# Mutating an antibody against a DUF1413 protein

The target is a DUF1413 domain-containing protein from a Hyphomicrobiales bacterium.

Target sequence: MDQNETEKLRKAIAQRPEGQFHLSDLYGEEWDQICIGDKVKLGNAFQKAVASNEFENVEDTGEKHDGGRVYVKGGQD

Starting antibody Fv (heavy chain H:, light chain L:, each numbered sequentially): VH: QVQLQQPGAELVKPGASVKLSCKASGYSLRAYFMNWVKQRPGQGLEWIGNIDTDSGSTHYNEKFKNKATLTVDTSSSTAYMQLSSLTSDDSAVYYCANKIARRMYWGQGTLVTVSA VL: DIVMTQAAPSVPVTPGESVSISCRSSKSLEDSNGYTELYWFLQRPGQSPQLLIYRVSNRASGVPDRFSGSGSGTAFTLRISRVEAEDVGVYYCLQGEDEEKTFGAGTKLELK

Here is the predicted structure of the unmutated complex.
């Protein structure tokens, strides 16, 4: 992901309540306009960025539920 | 400090059911997935299933889908596993474990003994 | 169902030696960007299991750097450099790629 996309996602995360979320929640209605191939690329890029600590207060659960990988904002872990 | 508290032991009779508890402290139970793992004496680890503590959604190892039922009570920060129709094969230590990709917290396990 | 195979049930070792423990999966665990949900655990005698390695090669917090993981696809290895007495126990691999998770049968590390 480039720096502009990362900052966009940081702002979206900042506005969310604590708890579980999917990457699609960060895009809102825009998500439905993204083709499947680009959704996969975004999903993989976001997973790498979380693993590299590019998003404060976000944890990767390692699980997939409801059609996507589950992340957590503000967990104790 | 993150902790998962399990009772040390349960003695139960064949054919009965038992409900094992796993109480979480030091973090929000609703943020994570609770896993349950069986270990018979001197044997390896078997994954039973997990529960999404936010939605209540469950996934089971096929071997255990008619044996175990996973639930959660978020108001008490406690996850439960009910084991039904107990036999001697169910005698084992049962662990709860809260997992994210990079870390995992384990309870100390509950020893279930099925004896007439 | 993904079957996880640890071919060696036990490995005898002398303190100070290096050792490798193998784990194979019945299906490829590799996803499109190289993240593979393959985990290693140690269970010391009388204790709960503890996480050593997540996603093939990443050490969990507090795990000494003498532990390392490697592999891809269907074949994975845990390496322990300069084995210490505290490393005695049973080592398990786990795949978390499926919704149904599966452990390997375990490999017991014993001092000679």
């Amino acid at each position: 992901m480039d720096q502009n996309e990362t900052e966009k996602l940081r702002k979206a995360i900042a506005q969310r309540p604590e708890g579980q979320f999917h990457l699609s929640d960060l895009y809102g209605e825009e998500w439905d306009q993204i083709c499947i191939g680009d959704k996969v690329k975004l999903g993989n890029a976001f997973q790498k960025a979380v693993a590299s600590n590019e998003f404060e207060n976000v944890e990767d659960t390692g699980e997939k539920h409801d059609g996507g990988r589950v992340y957590v904002k503000g967990g104790q872990d | 400090q993150v902790q998962l508290q399990q009772p040390g032991a349960e003695l139960v009779k064949p054919g009965a059911s038992v409900k094992l508890s796993c109480k979480a402290s030091g973090y929000s139970l609703r943020a994570y997935f609770m896993n349950w793992v069986k270990q018979r004496p001197g044997q390896g680890l078997e994954w039973i299933g997990n529960i999404d503590t936010d939605s209540g959604s469950t996934h089971y190892n096929e071997k255990f889908k008619n044996k175990a039922t996973l639930t959660v009570d978020t108001s008490s920060s406690t996850a439960y596993m009910q084991l039904s129709s107990l036999t001697s094969d169910d005698s084992a230590v049962y662990y709860c474990a809260n997992k994210i990709a990079r870390r995992m917290y384990w309870g100390q396990g509950t020893l279930v003994t099925v004896s007439a | 169902d993904i079957v996880m195979t640890q071919a060696a049930p036990s490995v005898p070792v002398t303190p100070g030696e290096s050792v490798s423990i193998s784990c194979r999966s019945s299906k490829s665990l590799e996803d499109s960007n190289g993240y593979t949900e393959l985990y290693w655990f140690l269970q010391r005698p009388g204790q709960s299991p503890q996480l050593l390695i997540y996603r093939v090669s990443n050490r969990a917090s507090g795990v000494p750097d003498r532990f390392s993981g490697s592999g891809s696809g269907t074949a994975f290895t845990l390496r322990i450099s300069r084995v210490e007495a505290e490393d005695v126990g049973v080592y398990y691999c786990l795949q978390g790629e499926d919704e149904e998770k599966t452990f390997g049968a375990g490999t017991k590390l014993e001092l000679k």

Every structure and effect here comes from comparing computer predictions, not from measurement.

## Mutant 1

What do H:Gly26 to Gln, H:Ala101 to Tyr and H:Tyr105 to Asn do to predicted affinity? Of these, only H:Ala101 contacts the target, pairing backbone to backbone with its Asp60 and Thr61.

Nothing meaningful, so the starting design remains the reference. H:Tyr101 lies against target residues 59 to 61 without the backbone pairing, and H:Arg102 loses its salt bridge to target Glu59. New hydrogen bonds to target His65 may compensate.

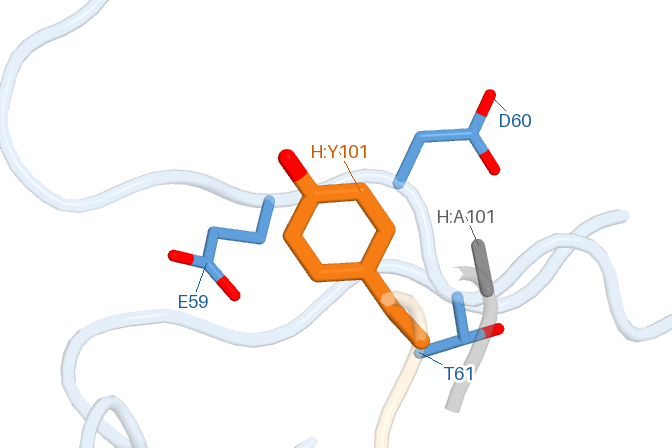
H:Ala101 to Tyr by target Glu59, Asp60 and Thr61, with the old binder overlaid on the new pose (old side chain gray, new orange, target blue). Throughout, dashed lines are the polar contacts of just the one model drawn; the text goes by what most predictions agree on, which may be fewer bonds.

## Mutant 2

Is L:Tyr35 to Asp predicted to make a stronger or weaker binder? This CDR-L1 ring rests on Gln47, in a target helix.

Neither, and the reference stays. L:Asp35 hydrogen-bonds to target Gln47, so a polar contact can apparently replace the ring's packing.

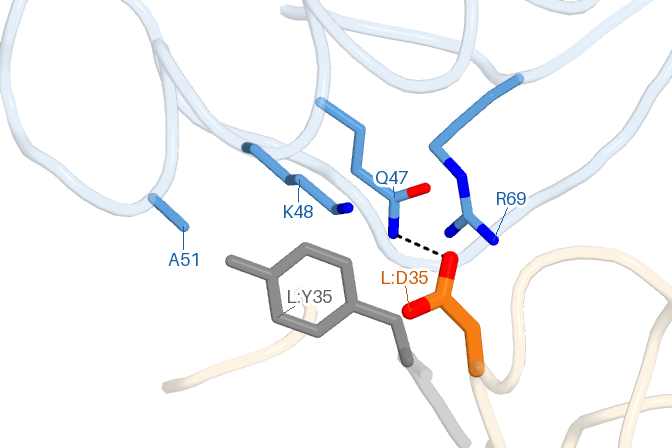
L:Tyr35 to Asp near target Gln47, Lys48 and Arg69.

## Mutant 3

How would H:Ala31 to Leu with H:Lys99 to Gly change the modelled interaction? The alanine sits against target Val72, while the lysine grazes target Thr61.

They would strengthen it, and this mutant becomes the reference. The contacts do not explain why: neither new residue touches the target consistently, and H:Ala101 loses its backbone pairing.

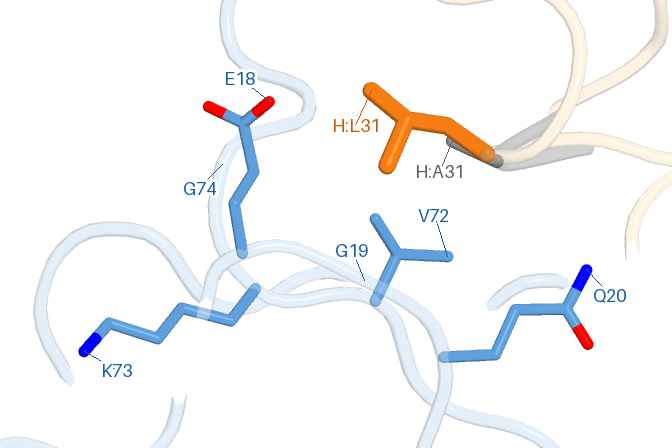
H:Ala31 to Leu near target Gly19, Gln20 and Val72.

## Mutant 4

Is H:Asn50 to Tyr expected to bind more tightly or more loosely? In the reference, this CDR-H2 asparagine hydrogen-bonds to target Glu63.

More loosely, so it is dropped. The tyrosine bonds instead to target His65 and the backbone of Lys64. Losing the Glu63 bond, or accommodating a large ring, may cost more than these new bonds return.

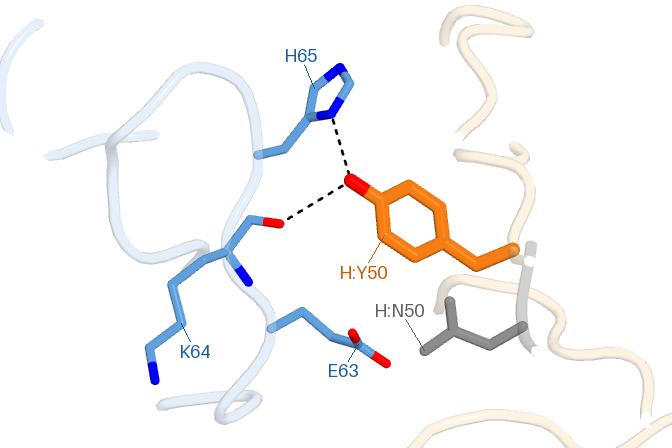
H:Asn50 to Tyr beside target Glu63, Lys64 and His65.

## Mutant 5

Do H:Phe33 to Asp, L:Asp31 to Asn and L:Tyr35 to Trp improve predicted affinity? On the target, H:Phe33 covers Glu63 and Val70, L:Asp31 forms a salt bridge with Arg69, and L:Tyr35 leans on Gln47 and Lys48.

No, it drops sharply, and the reference stays. The mutant cannot be placed reliably on the target. Swapping a hydrophobic ring for a negative charge beside target Glu63 is a plausible cause, as is removing the salt bridge, but the three effects cannot be separated.

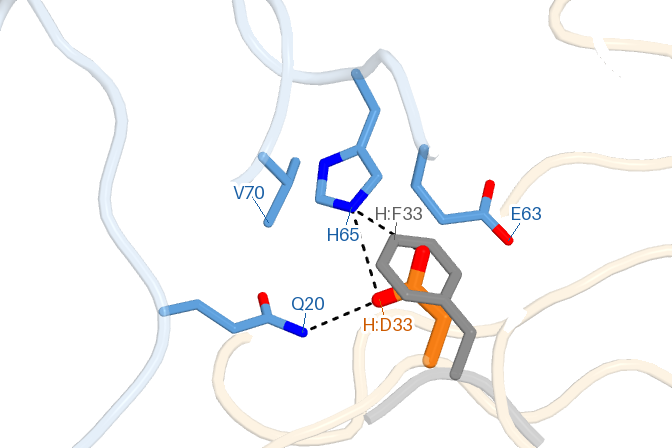
H:Phe33 to Asp, with target Glu63, His65 and Val70.

## Mutant 6

Is H:Asp52 to Asn favourable or unfavourable for predicted binding? The CDR-H2 aspartate hydrogen-bonds to Gln20, in a target loop.

Favourable, and it is carried forward. Asparagine keeps that bond, and the H:Arg30 backbone adds another to target Gln20. The amide preserves shape while removing a negative charge, which probably helps near target Asp66.

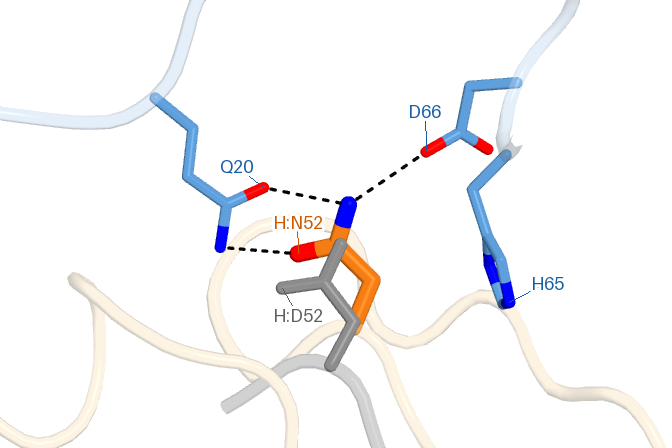
H:Asp52 to Asn among target Gln20, His65 and Asp66.

## Mutant 7

What does reverting H:Leu31 to Ala and H:Asn52 to Asp do to predicted affinity? The leucine now nestles against target Glu18, Gly19 and Val72, and the asparagine bonds to target Gln20.

It lowers it, so leucine and asparagine stay. Alanine only brushes target Gln20 and Val72. Aspartate still bonds to Gln20, but H:Arg30 no longer does. The restored charge probably hurts, as mutant 6 suggests, and reduced packing may contribute.

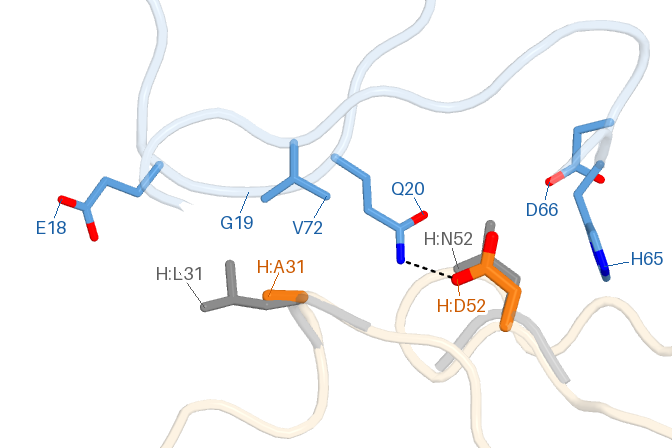
H:Leu31 to Ala and H:Asn52 to Asp, with target Gln20, Asp66 and Val72.

## Mutant 8

Do H:Ile100 to Asn and H:Ala101 to Ile make a stronger or weaker binder in the model? Both CDR-H3 residues lightly touch target Glu59, and the alanine also skims Asp60.

A stronger one, which becomes the reference. H:Asn100 hydrogen-bonds to the backbone of target Gln76, while H:Ile101 makes only glancing contact. The H:Leu31 backbone gains a bond to target Gln20, though H:Arg102 loses its salt bridge. An amide may suit this polar patch, but neither mutation is tested alone.

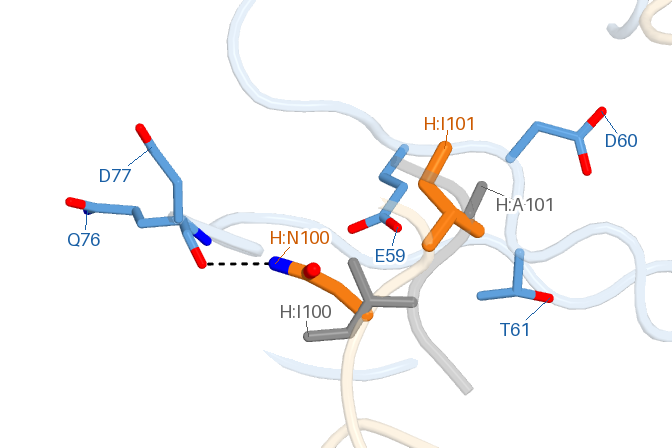
H:Ile100 to Asn and H:Ala101 to Ile near target Glu59, Thr61 and Gln76.

## Mutant 9

How would L:Tyr35 to Asn change the modelled interaction? The ring currently lies against target Ala51 and Asp60.

It likely wouldn't, and tyrosine is kept. Asparagine hardly reaches target Gln47, which suggests that the ring's packing contributes little.

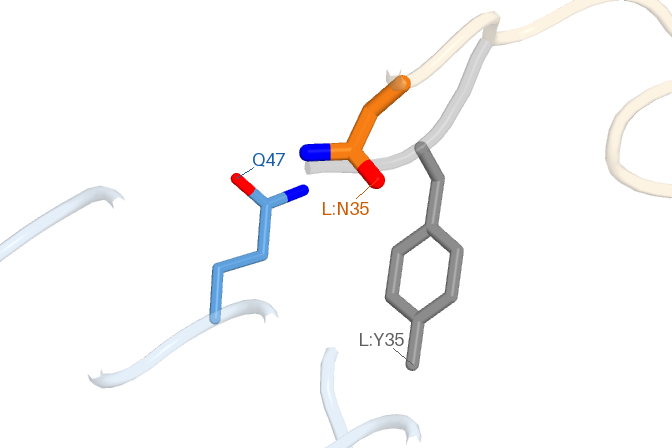
L:Tyr35 to Asn near target Gln47, with the old binder overlaid on the new pose.

## Mutant 10

Is predicted binding tighter or looser with H:Leu29 to Ile, H:Phe33 to Ile and H:Thr53 to Pro? Only the phenylalanine has lasting contacts, with target Thr61, Glu63, His65 and Val70.

Tighter, and all three enter the reference. H:Ile33 retains those contacts except Thr61, so the site does not seem to require a ring. H:Asn35 gains a hydrogen bond to target Glu63. H:Ile29 and H:Pro53 make no regular contact and might shape their loops, but the credit cannot be divided.

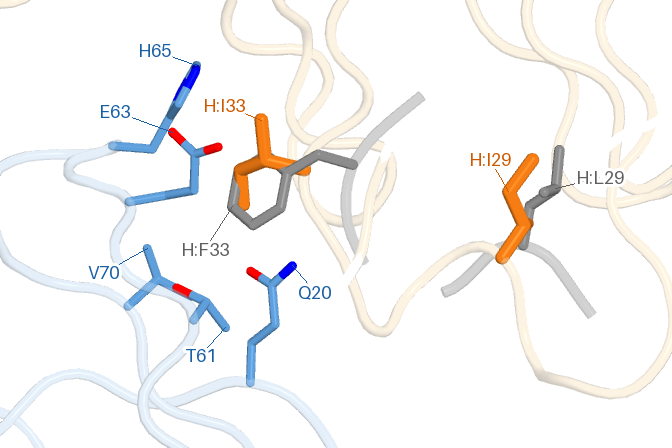
H:Phe33 to Ile and H:Leu29 to Ile, with target Glu63, His65 and Val70.

## Mutant 11

Do H:Tyr27 to Arg and L:Gly34 to Tyr improve predicted affinity? H:Tyr27 rests on target Gln76, while the glycine has no consistent partner.

No, it holds steady, and neither is kept. L:Tyr34 settles against target Asn44 and Lys48, but its neighbour L:Tyr35 lets go of Asn44, and H:Arg27 only grazes target Gln76. Gains and losses may cancel.

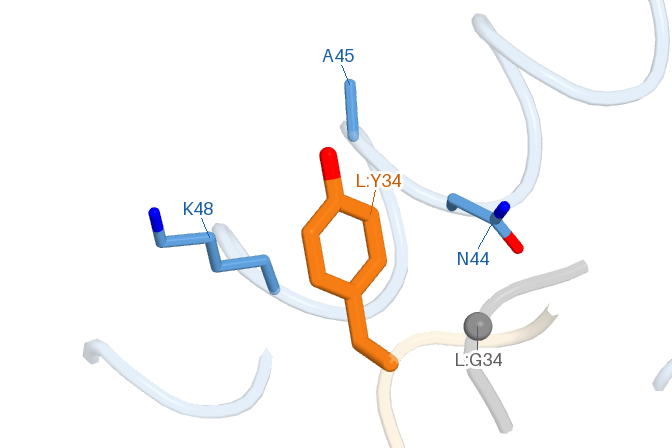
L:Gly34 to Tyr beside target Asn44, Ala45 and Lys48.

## Mutant 12

Are H:Leu31 to Phe, H:Tyr32 to Arg and H:Asn35 to Lys favourable for predicted binding? The leucine touches target Val72 and bonds through its backbone to Gln20. The tyrosine also touches Val72 and hydrogen-bonds to target Glu59 and the Gln76 backbone. The asparagine bonds to target Glu63.

They are unfavourable, so the reference stays. The antibody adopts a different pose, with H:Phe31 against target Glu18 and Gly19, H:Arg32 against Gly74, and H:Lys35 forming a salt bridge with Glu59. That bridge apparently cannot replace the network CDR-H1 gives up.

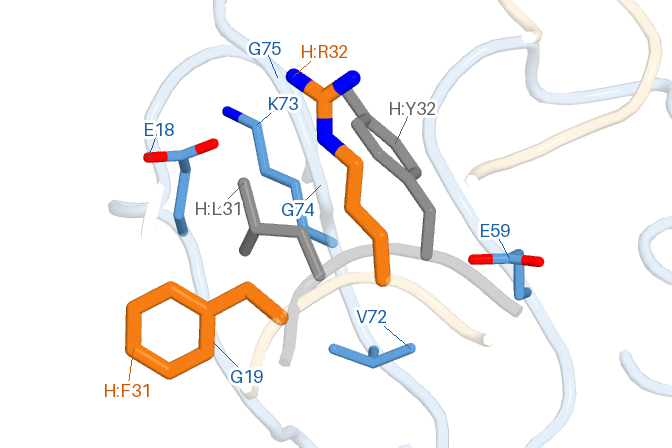
H:Tyr32 to Arg and H:Leu31 to Phe near target Gly19, Glu59 and Gly74, with the old binder overlaid on the new pose.

## Mutant 13

What does L:Tyr35 to Asp do to predicted affinity in this reference? The tyrosine now lies against target Asn44 and Gln47 and hydrogen-bonds to the Asn44 backbone.

Again nothing meaningful, and tyrosine stays. Aspartate bonds to target Gln47 as in mutant 2, seemingly an even trade.

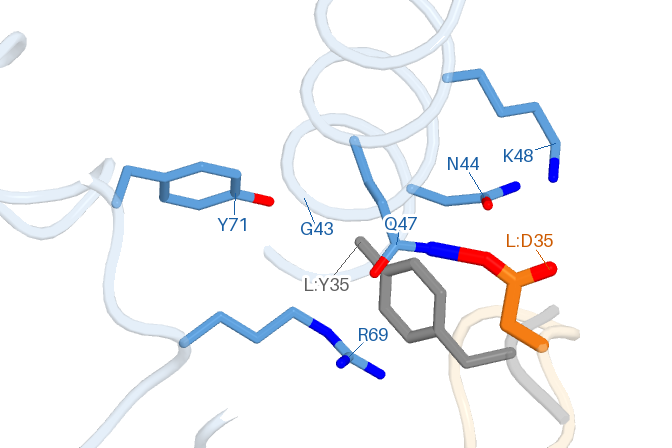
L:Tyr35 to Asp near target Asn44, Gln47 and Lys48.

## Mutant 14

Is H:Gly99 to Ser predicted to make a stronger or weaker binder? This CDR-H3 glycine just touches target Thr61.

A weaker one, so glycine stays. Serine hydrogen-bonds to target Glu63, but H:Asn35 loses its own bond there, and H:Val2 and H:Tyr27 leave target Gln76. Even a small side chain may displace a useful partner.

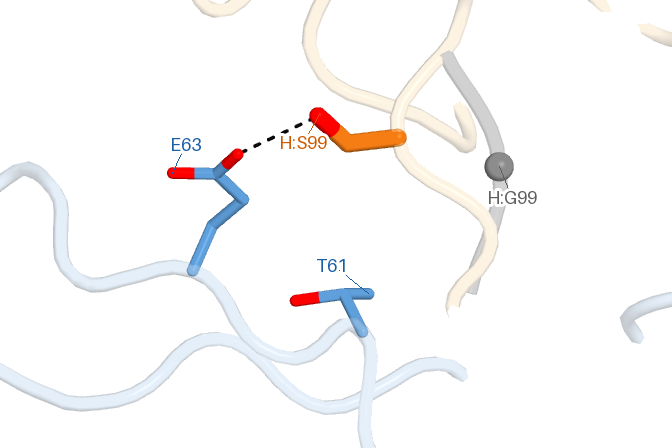
H:Gly99 to Ser beside target Thr61 and Glu63.

## Mutant 15

How would H:Asn52 to His, H:His59 to Met and L:Arg55 to Tyr change the modelled interaction? H:Asn52 hydrogen-bonds to target Gln20 and Asp66, and H:His59 to target His65. L:Arg55 forms a salt bridge with target Asp60, close to the like-charged Arg69.

They would weaken it greatly, and none is kept. H:His52 bonds to target Gln20 but not Asp66, and H:Met59 scarcely touches His65. L:Tyr55 hydrogen-bonds to target Gln47, Asp60 and Arg69, but cannot form a salt bridge. The lost bridge and the disturbed CDR-H2 bonds could both contribute.

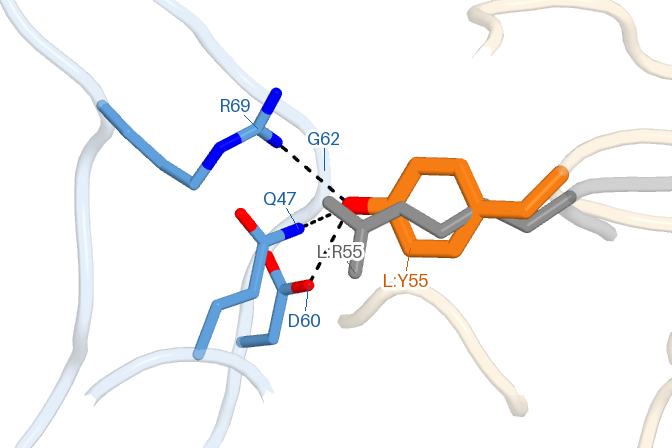
L:Arg55 to Tyr among target Gln47, Asp60 and Arg69.

## What does this target want from a binder?

The best design is mutant 10, which also carries the mutations of mutants 3, 6 and 8. It is predicted to bind far better than the start, with a confidently modelled interface.

Final sequence: VH: QVQLQQPGAELVKPGASVKLSCKASGYSIRLYIMNWVKQRPGQGLEWIGNINPDSGSTHYNEKFKNKATLTVDTSSSTAYMQLSSLTSDDSAVYYCANGNIRRMYWGQGTLVTVSA VL: DIVMTQAAPSVPVTPGESVSISCRSSKSLEDSNGYTELYWFLQRPGQSPQLLIYRVSNRASGVPDRFSGSGSGTAFTLRISRVEAEDVGVYYCLQGEDEEKTFGAGTKLELK

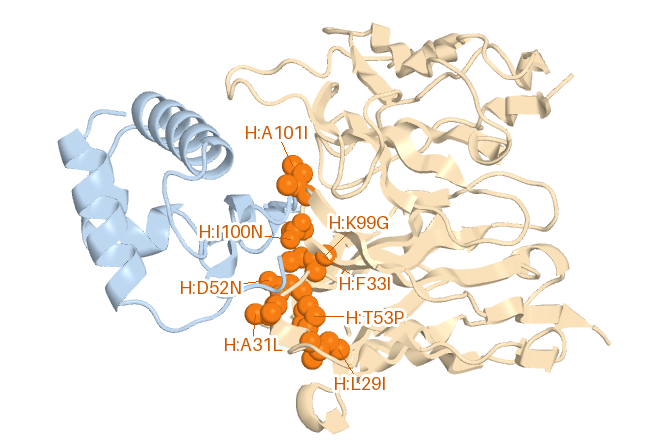
The final complex, with the target pale blue, the binder pale orange and side chains that differ from the start as orange spheres.

The predictions favor an interface carried mainly by the heavy chain. In CDR-H1, hydrophobic H:Leu31 and H:Ile33 cover target Val72 and Val70, while H:Tyr32 and H:Asn35 hydrogen-bond to target Glu59 and Glu63. In CDR-H2, they favor neutral amides at H:50 and H:52, which join H:Ser55, H:Ser57 and H:His59 in a polar network around target Gln20, His65 and Asp66.

In CDR-H3, they favor glycine over serine at H:99, and the pairing of H:Asn100 and H:Ile101, which end up against target Glu59 and Asp60. Salt bridges complete the interface: H:Arg103, L:Arg55 and L:Lys101 meet target Asp77, Asp60 and Glu63, and L:Glu37 meets target Arg69. L:35 is permissive, accepting tyrosine, aspartate or asparagine.

The predictions argue against a negative charge at H:52 and tyrosine at H:50. Less certainly, because these mutations come in groups, they discourage aspartate at H:33, long positive side chains at H:32 and H:35, and giving up L:Arg55 or H:His59.